Target, a putative bacterial 4-hydroxy-4-methyl-2-oxoglutarate aldolase: MDKKTFDESYRPRLERLASTNIADALDSLGMNKFAYGINPMNKEAKKIIGRAVTVKITAAGMTKSKKHMCITSVAESEPGDVIVIDNGGRLDTNCWGGILTAGAKLAGVSGVVIDGVCRDVDEYDENDFPVYARGRVVATARGRLIEEGTNVMIQFQGVQVRPGDIVVADASGVVFIPIEIVDETITKAEQLLEKEEAMIADMKAGMGILEVDQKYNYERMLQK

Starting minibinder, 63 residues: MSERERVKEEFKREFLRYLKEKYGIDEEDLDDDDYYYDFDDDYGFTREDLDLLADAYERLKFR

The site centers on a nonpolar helical patch of the target, including I71, V74, A75, I99, A102, L106 and A107. Loops and charged residues such as K67, E123 and E126 border it.

All structures and binding effects here are computed, not measured. Each variant is built on and compared with the current lead, the best design so far.

## Variant 1: A56W

Binder A56, in helix 4, only grazes target V74, A75 and A107. What does tryptophan do here?

Prediction: The variant ranks worse, and no reliable bound structure emerges. The space is probably too tight for so large a ring.

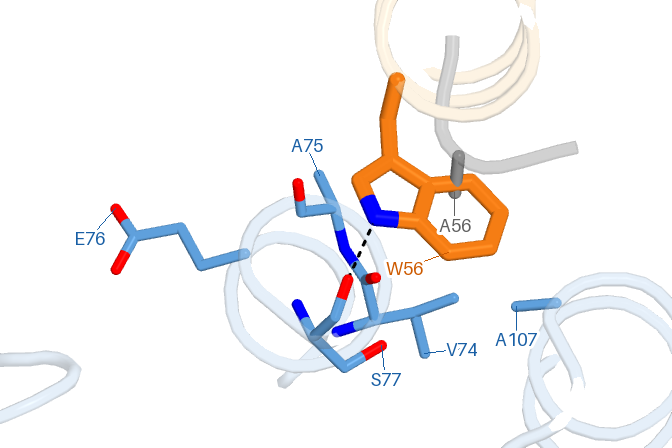
A56W near target V74, A75 and A107, with the old side chain gray, the new one orange and target residues blue. These views use one predicted model apiece and draw its polar contacts as dashes; the text follows the consensus of the predictions, so the two can differ.

## Variant 2: L60F

Further along helix 4, binder L60 rests against target P79 and A107. How does phenylalanine compare?

Prediction: It ranks better, so L60F is carried forward. The ring keeps both contacts and reaches target G108, likely covering this nonpolar edge more fully.

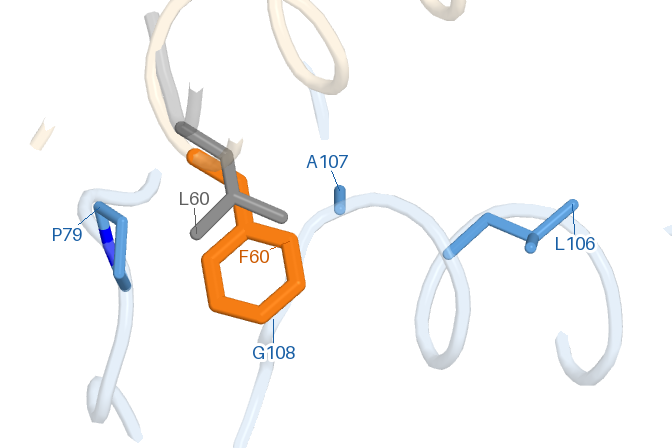
L60F beside target P79, A107 and G108.

## Variant 3: R59K

Binder R59, in helix 4, hydrogen-bonds to the backbone of target A75 and S77. What happens with lysine?

Prediction: The ranking is about level, and the current lead stays. Lysine bonds to the same residues, suggesting that either positive donor suits these backbone carbonyls.

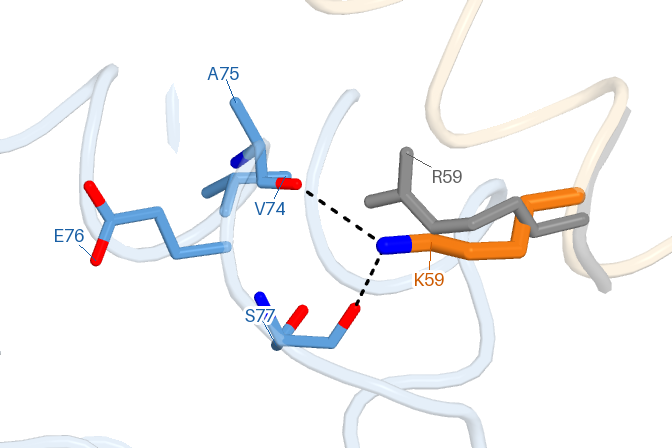
R59K beside target A75 and S77.

## Variant 4: R59W

What if binder R59, with its bonds to target A75 and S77, becomes tryptophan instead?

Prediction: This scores far below the current lead. The ring lies against target E78 and P79, which apparently cannot make up for losing the backbone hydrogen bonds.

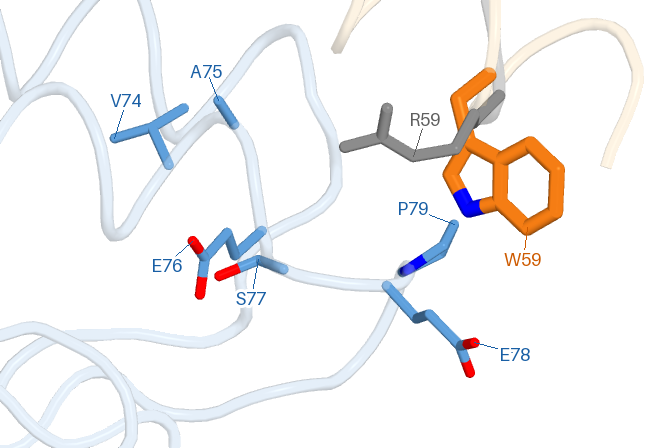
R59W with target A75, S77, E78 and P79.

## Variant 5: L53Q

Binder L53, in helix 4, sits against target I71, V74 and G103. How does glutamine fare?

Prediction: The variant is a far poorer predicted binder. Glutamine retains only target I71, and its amide probably pays a price for leaving water for a nonpolar surface.

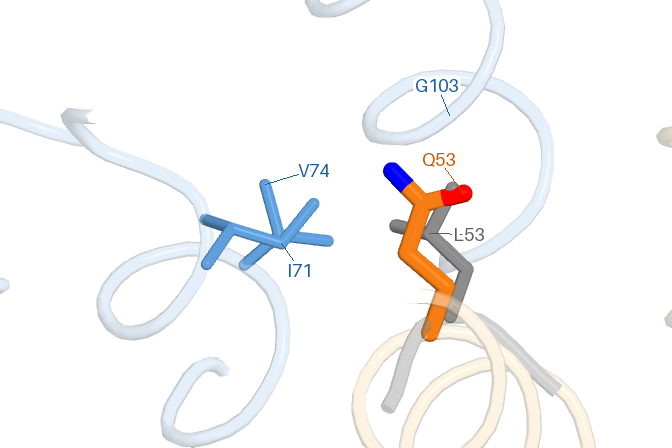
L53Q among target I71, V74 and G103.

## Variant 6: F60I

Binder F60 covers target P79, A107 and G108. What follows from placing isoleucine there?

Prediction: The change is expected to hurt greatly. Contact with target G108 disappears, as does binder R59's bond to target S77, while binder A56 and R63 lose target V74 and P79. A shorter side chain, branched near the backbone, may seat this helix end less well.

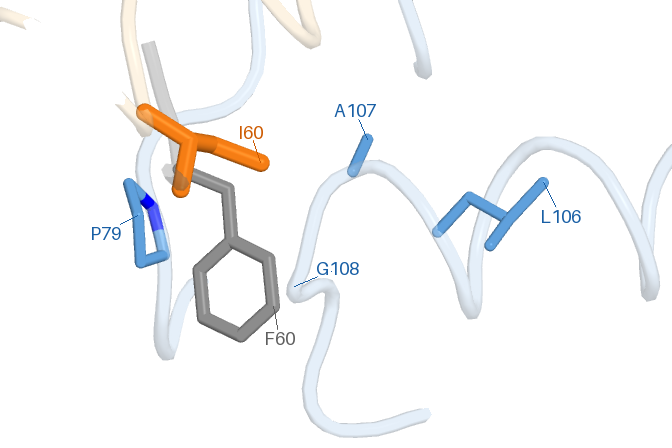
F60I beside target P79, A107 and G108.

## Variant 7: D38F/F60Y

Binder D38, in helix 3, brushes target R142 and G143, while binder F60 meets target P79, A107 and G108. What do phenylalanine at 38 and tyrosine at 60 do together?

Prediction: The pair ranks about the same and is not kept. Binder F38 finds no lasting partner, and Y60 preserves the old ring's contacts. Either ring seems to fit position 60, though tyrosine is not tested alone.

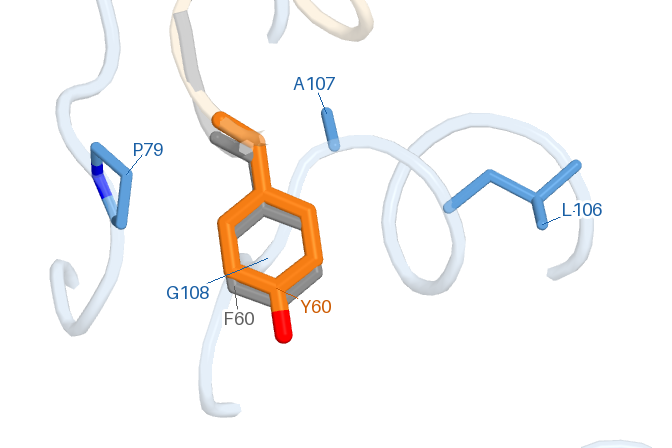
F60Y beside target P79, A107 and G108.

## Variant 8: F45V

Binder F45, in the loop before helix 4, leans on target I99. How does valine compare?

Prediction: It scores below the current lead. Valine still touches target I99, but the binder shifts, gaining contacts with target S65, L106 and N127 as helix 4 loses packing against target H68, V74 and G103. The larger ring may help position that helix.

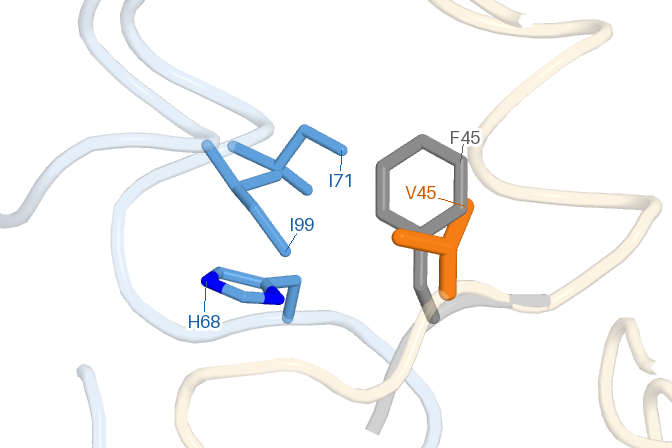
F45V near target H68, I71 and I99.

## Variant 9: Y23L

Binder Y23, in helix 1, lies against target I99 and hydrogen-bonds to its backbone and to target E123. What does leucine do?

Prediction: The variant ranks far worse. Leucine touches both residues but cannot make those bonds, and binder K22, A56 and R59 also lose contacts. This spot likely prefers a ring that can donate a hydrogen bond.

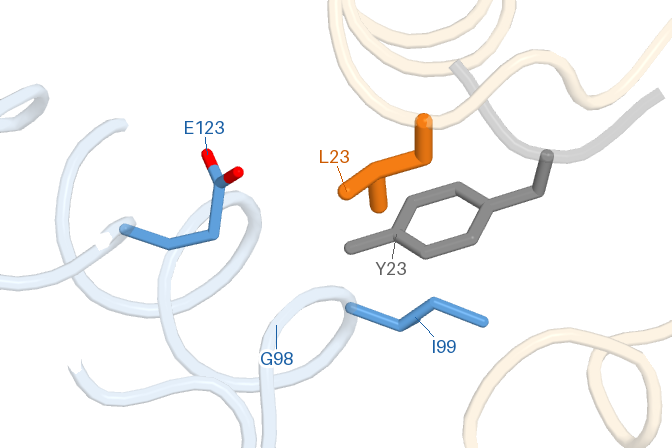
Y23L with target G98, I99 and E123.

## Variant 10: E48R

Binder E48, in helix 4, forms a salt bridge with target K67. What is the effect of arginine?

Prediction: The change is expected to hurt. Binder D41 gains contact with target H68, but like charges now meet at target K67, and repulsion in place of attraction is the probable cost.

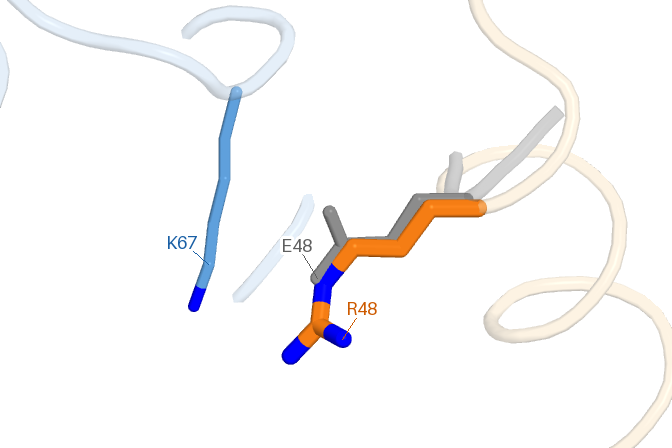
E48R beside target K67.

## Variant 11: Y23H/R63Q

Binder Y23 bonds to target E123 and the I99 backbone, while the binder's terminal R63 touches target P79. How do histidine and glutamine fare in their places?

Prediction: The pair scores above the current lead and replaces it. Binder H23 gives up the backbone bond, keeps the bond to target E123 and nestles against target G98 and I99. Binder Q63 still touches target P79.

Elsewhere, binder Y18 and Y43 gain hydrogen bonds to target N127 and the L145 backbone, respectively, and binder A56 loses target V74. A compact polar ring may fit better at 23, but neither change can take the credit alone.

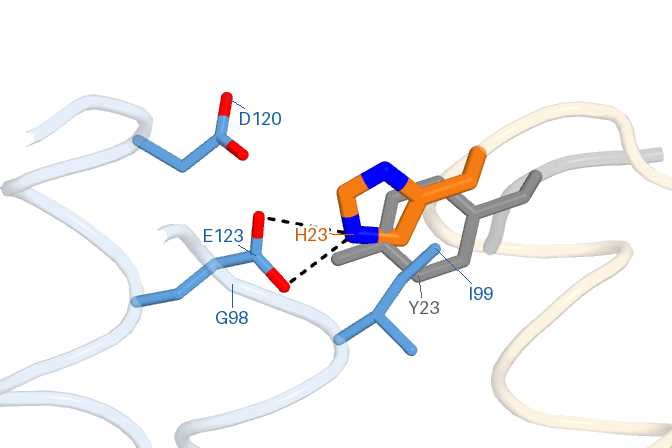
Y23H with target G98, I99 and E123.

## Variant 12: R6K/R59K

Binder R6, in helix 1, has no stable target contact, whereas binder R59 bonds to the backbone of target A75 and S77. What if both become lysine?

Prediction: The ranking hardly moves, and neither change is kept. Binder K6 stays unengaged and K59 preserves the bonds, which likely explains the tie.

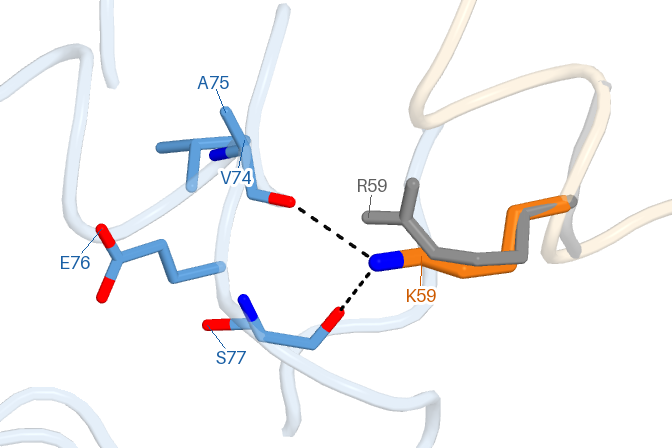
R59K near target A75, E76 and S77.

## Variant 13: R59K

In the current lead, binder R59 still bonds to target A75 and S77. How does lysine alone compare in this background?

Prediction: The two rank about equally, so arginine stays. The same backbone bonds form, again suggesting that the donors are interchangeable.

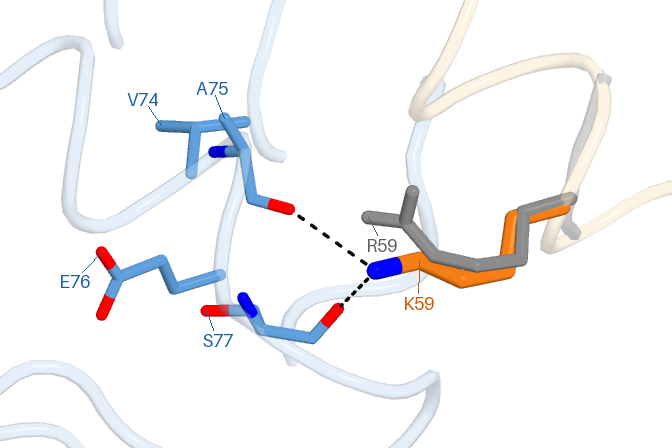
R59K alongside target V74 through S77.

## Variant 14: R17K

Binder R17, in helix 1, makes no persistent contact with the target. What does lysine do here?

Prediction: The change is expected to be neutral and is not adopted. Lysine also lacks a partner. Binder Y43 loses its contact with target M69 and its bond to target L145, without evident cost.

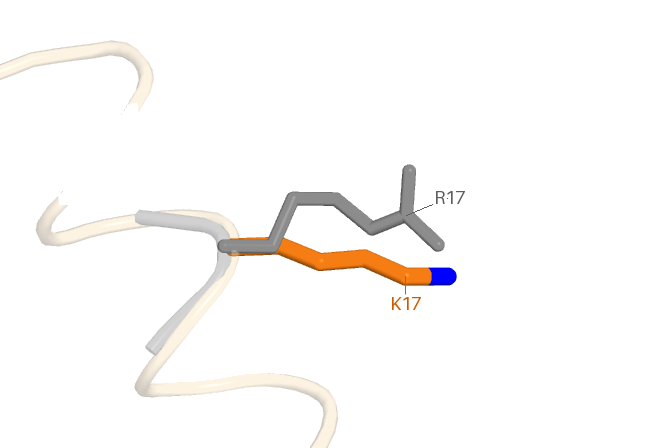
R17K, with no target residue near enough to draw.

## Variant 15: D49L/Y57K

In helix 4, binder D49 bonds to the backbone of target H68 and touches H68 and I71, while binder Y57 rests on target L106. What happens with leucine at 49 and lysine at 57?

Prediction: This is a far poorer predicted binder, and its placement on the target is too uncertain to give contacts. Leucine cannot make aspartate's hydrogen bond, and lysine brings charge to a nonpolar contact. Either or both could be responsible.

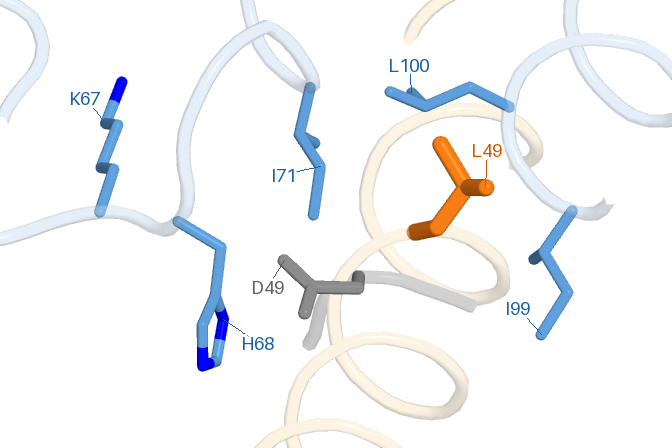
D49L near target K67, H68 and I71.

## Variant 16: Y18F

Binder Y18, in helix 1, touches target A102 and hydrogen-bonds to target E123 and N127. How does phenylalanine compare?

Prediction: It ranks about level with the current lead, which stays. The bonds vanish, but the ring meets target I99 and A102, so packing may matter more than the hydroxyl.

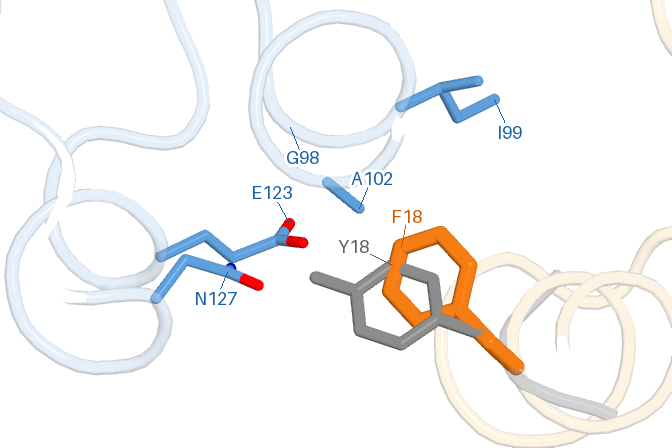
Y18F with target I99, A102, E123 and N127.

## Variant 17: Y18S/D42E

Binder Y18 engages target A102, E123 and N127, while binder loop residue D42 skims target H68 and I99. What do serine at 18 and glutamate at 42 bring?

Prediction: The pair ranks worse. Binder S18 loses steady contact. Binder E42 touches target T140 and forms a salt bridge with target R119, but approaches the target's negative D120. Lost ring packing, repulsion or both may outweigh the new bridge.

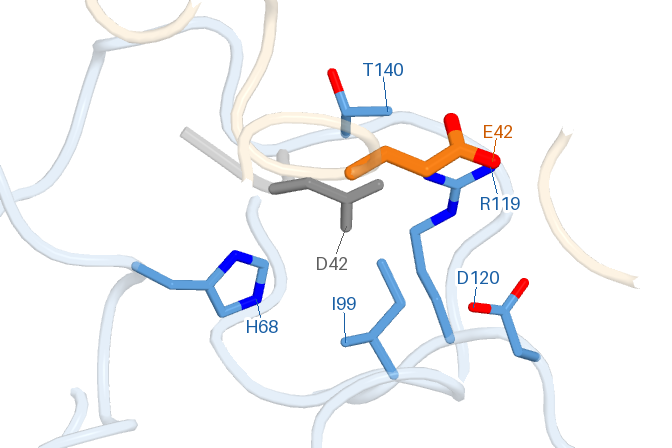
D42E near target R119, D120 and T140.

## What this target wants

The best design comes from variant 11, carries Y23H/L60F/R63Q and ranks far better than the start, with a confidently predicted interface.

Final sequence: MSERERVKEEFKREFLRYLKEKHGIDEEDLDDDDYYYDFDDDYGFTREDLDLLADAYERFKFQ

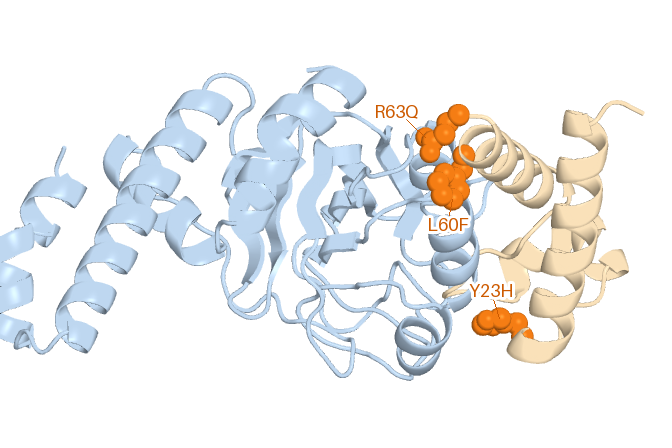
The final complex, with the target pale blue, the binder pale orange and side chains that differ from the start as orange spheres.

The predictions favor a nonpolar center, with binder F11, F15, L19, F45, L52 and L53 covering the target patch around I71, I99 and L106. They favor an aromatic ring at binder position 60, against target P79, A107 and G108, and probably another at 18.

Around that center, they favor matched polar partners on the binder: a hydrogen-bonding ring at 23 for target E123, an acid at 48 for target K67, and arginine or lysine at 59 for the backbone of target A75 and S77. Binder D49 and Y57 look worth keeping, though they are only tested together.

The binder changes to avoid, by these predictions, are great bulk at 56, a polar side chain at 53, smaller branched residues at 45 or 60, positive charge at 48, and loss of side-chain hydrogen bonding at 23 or 59.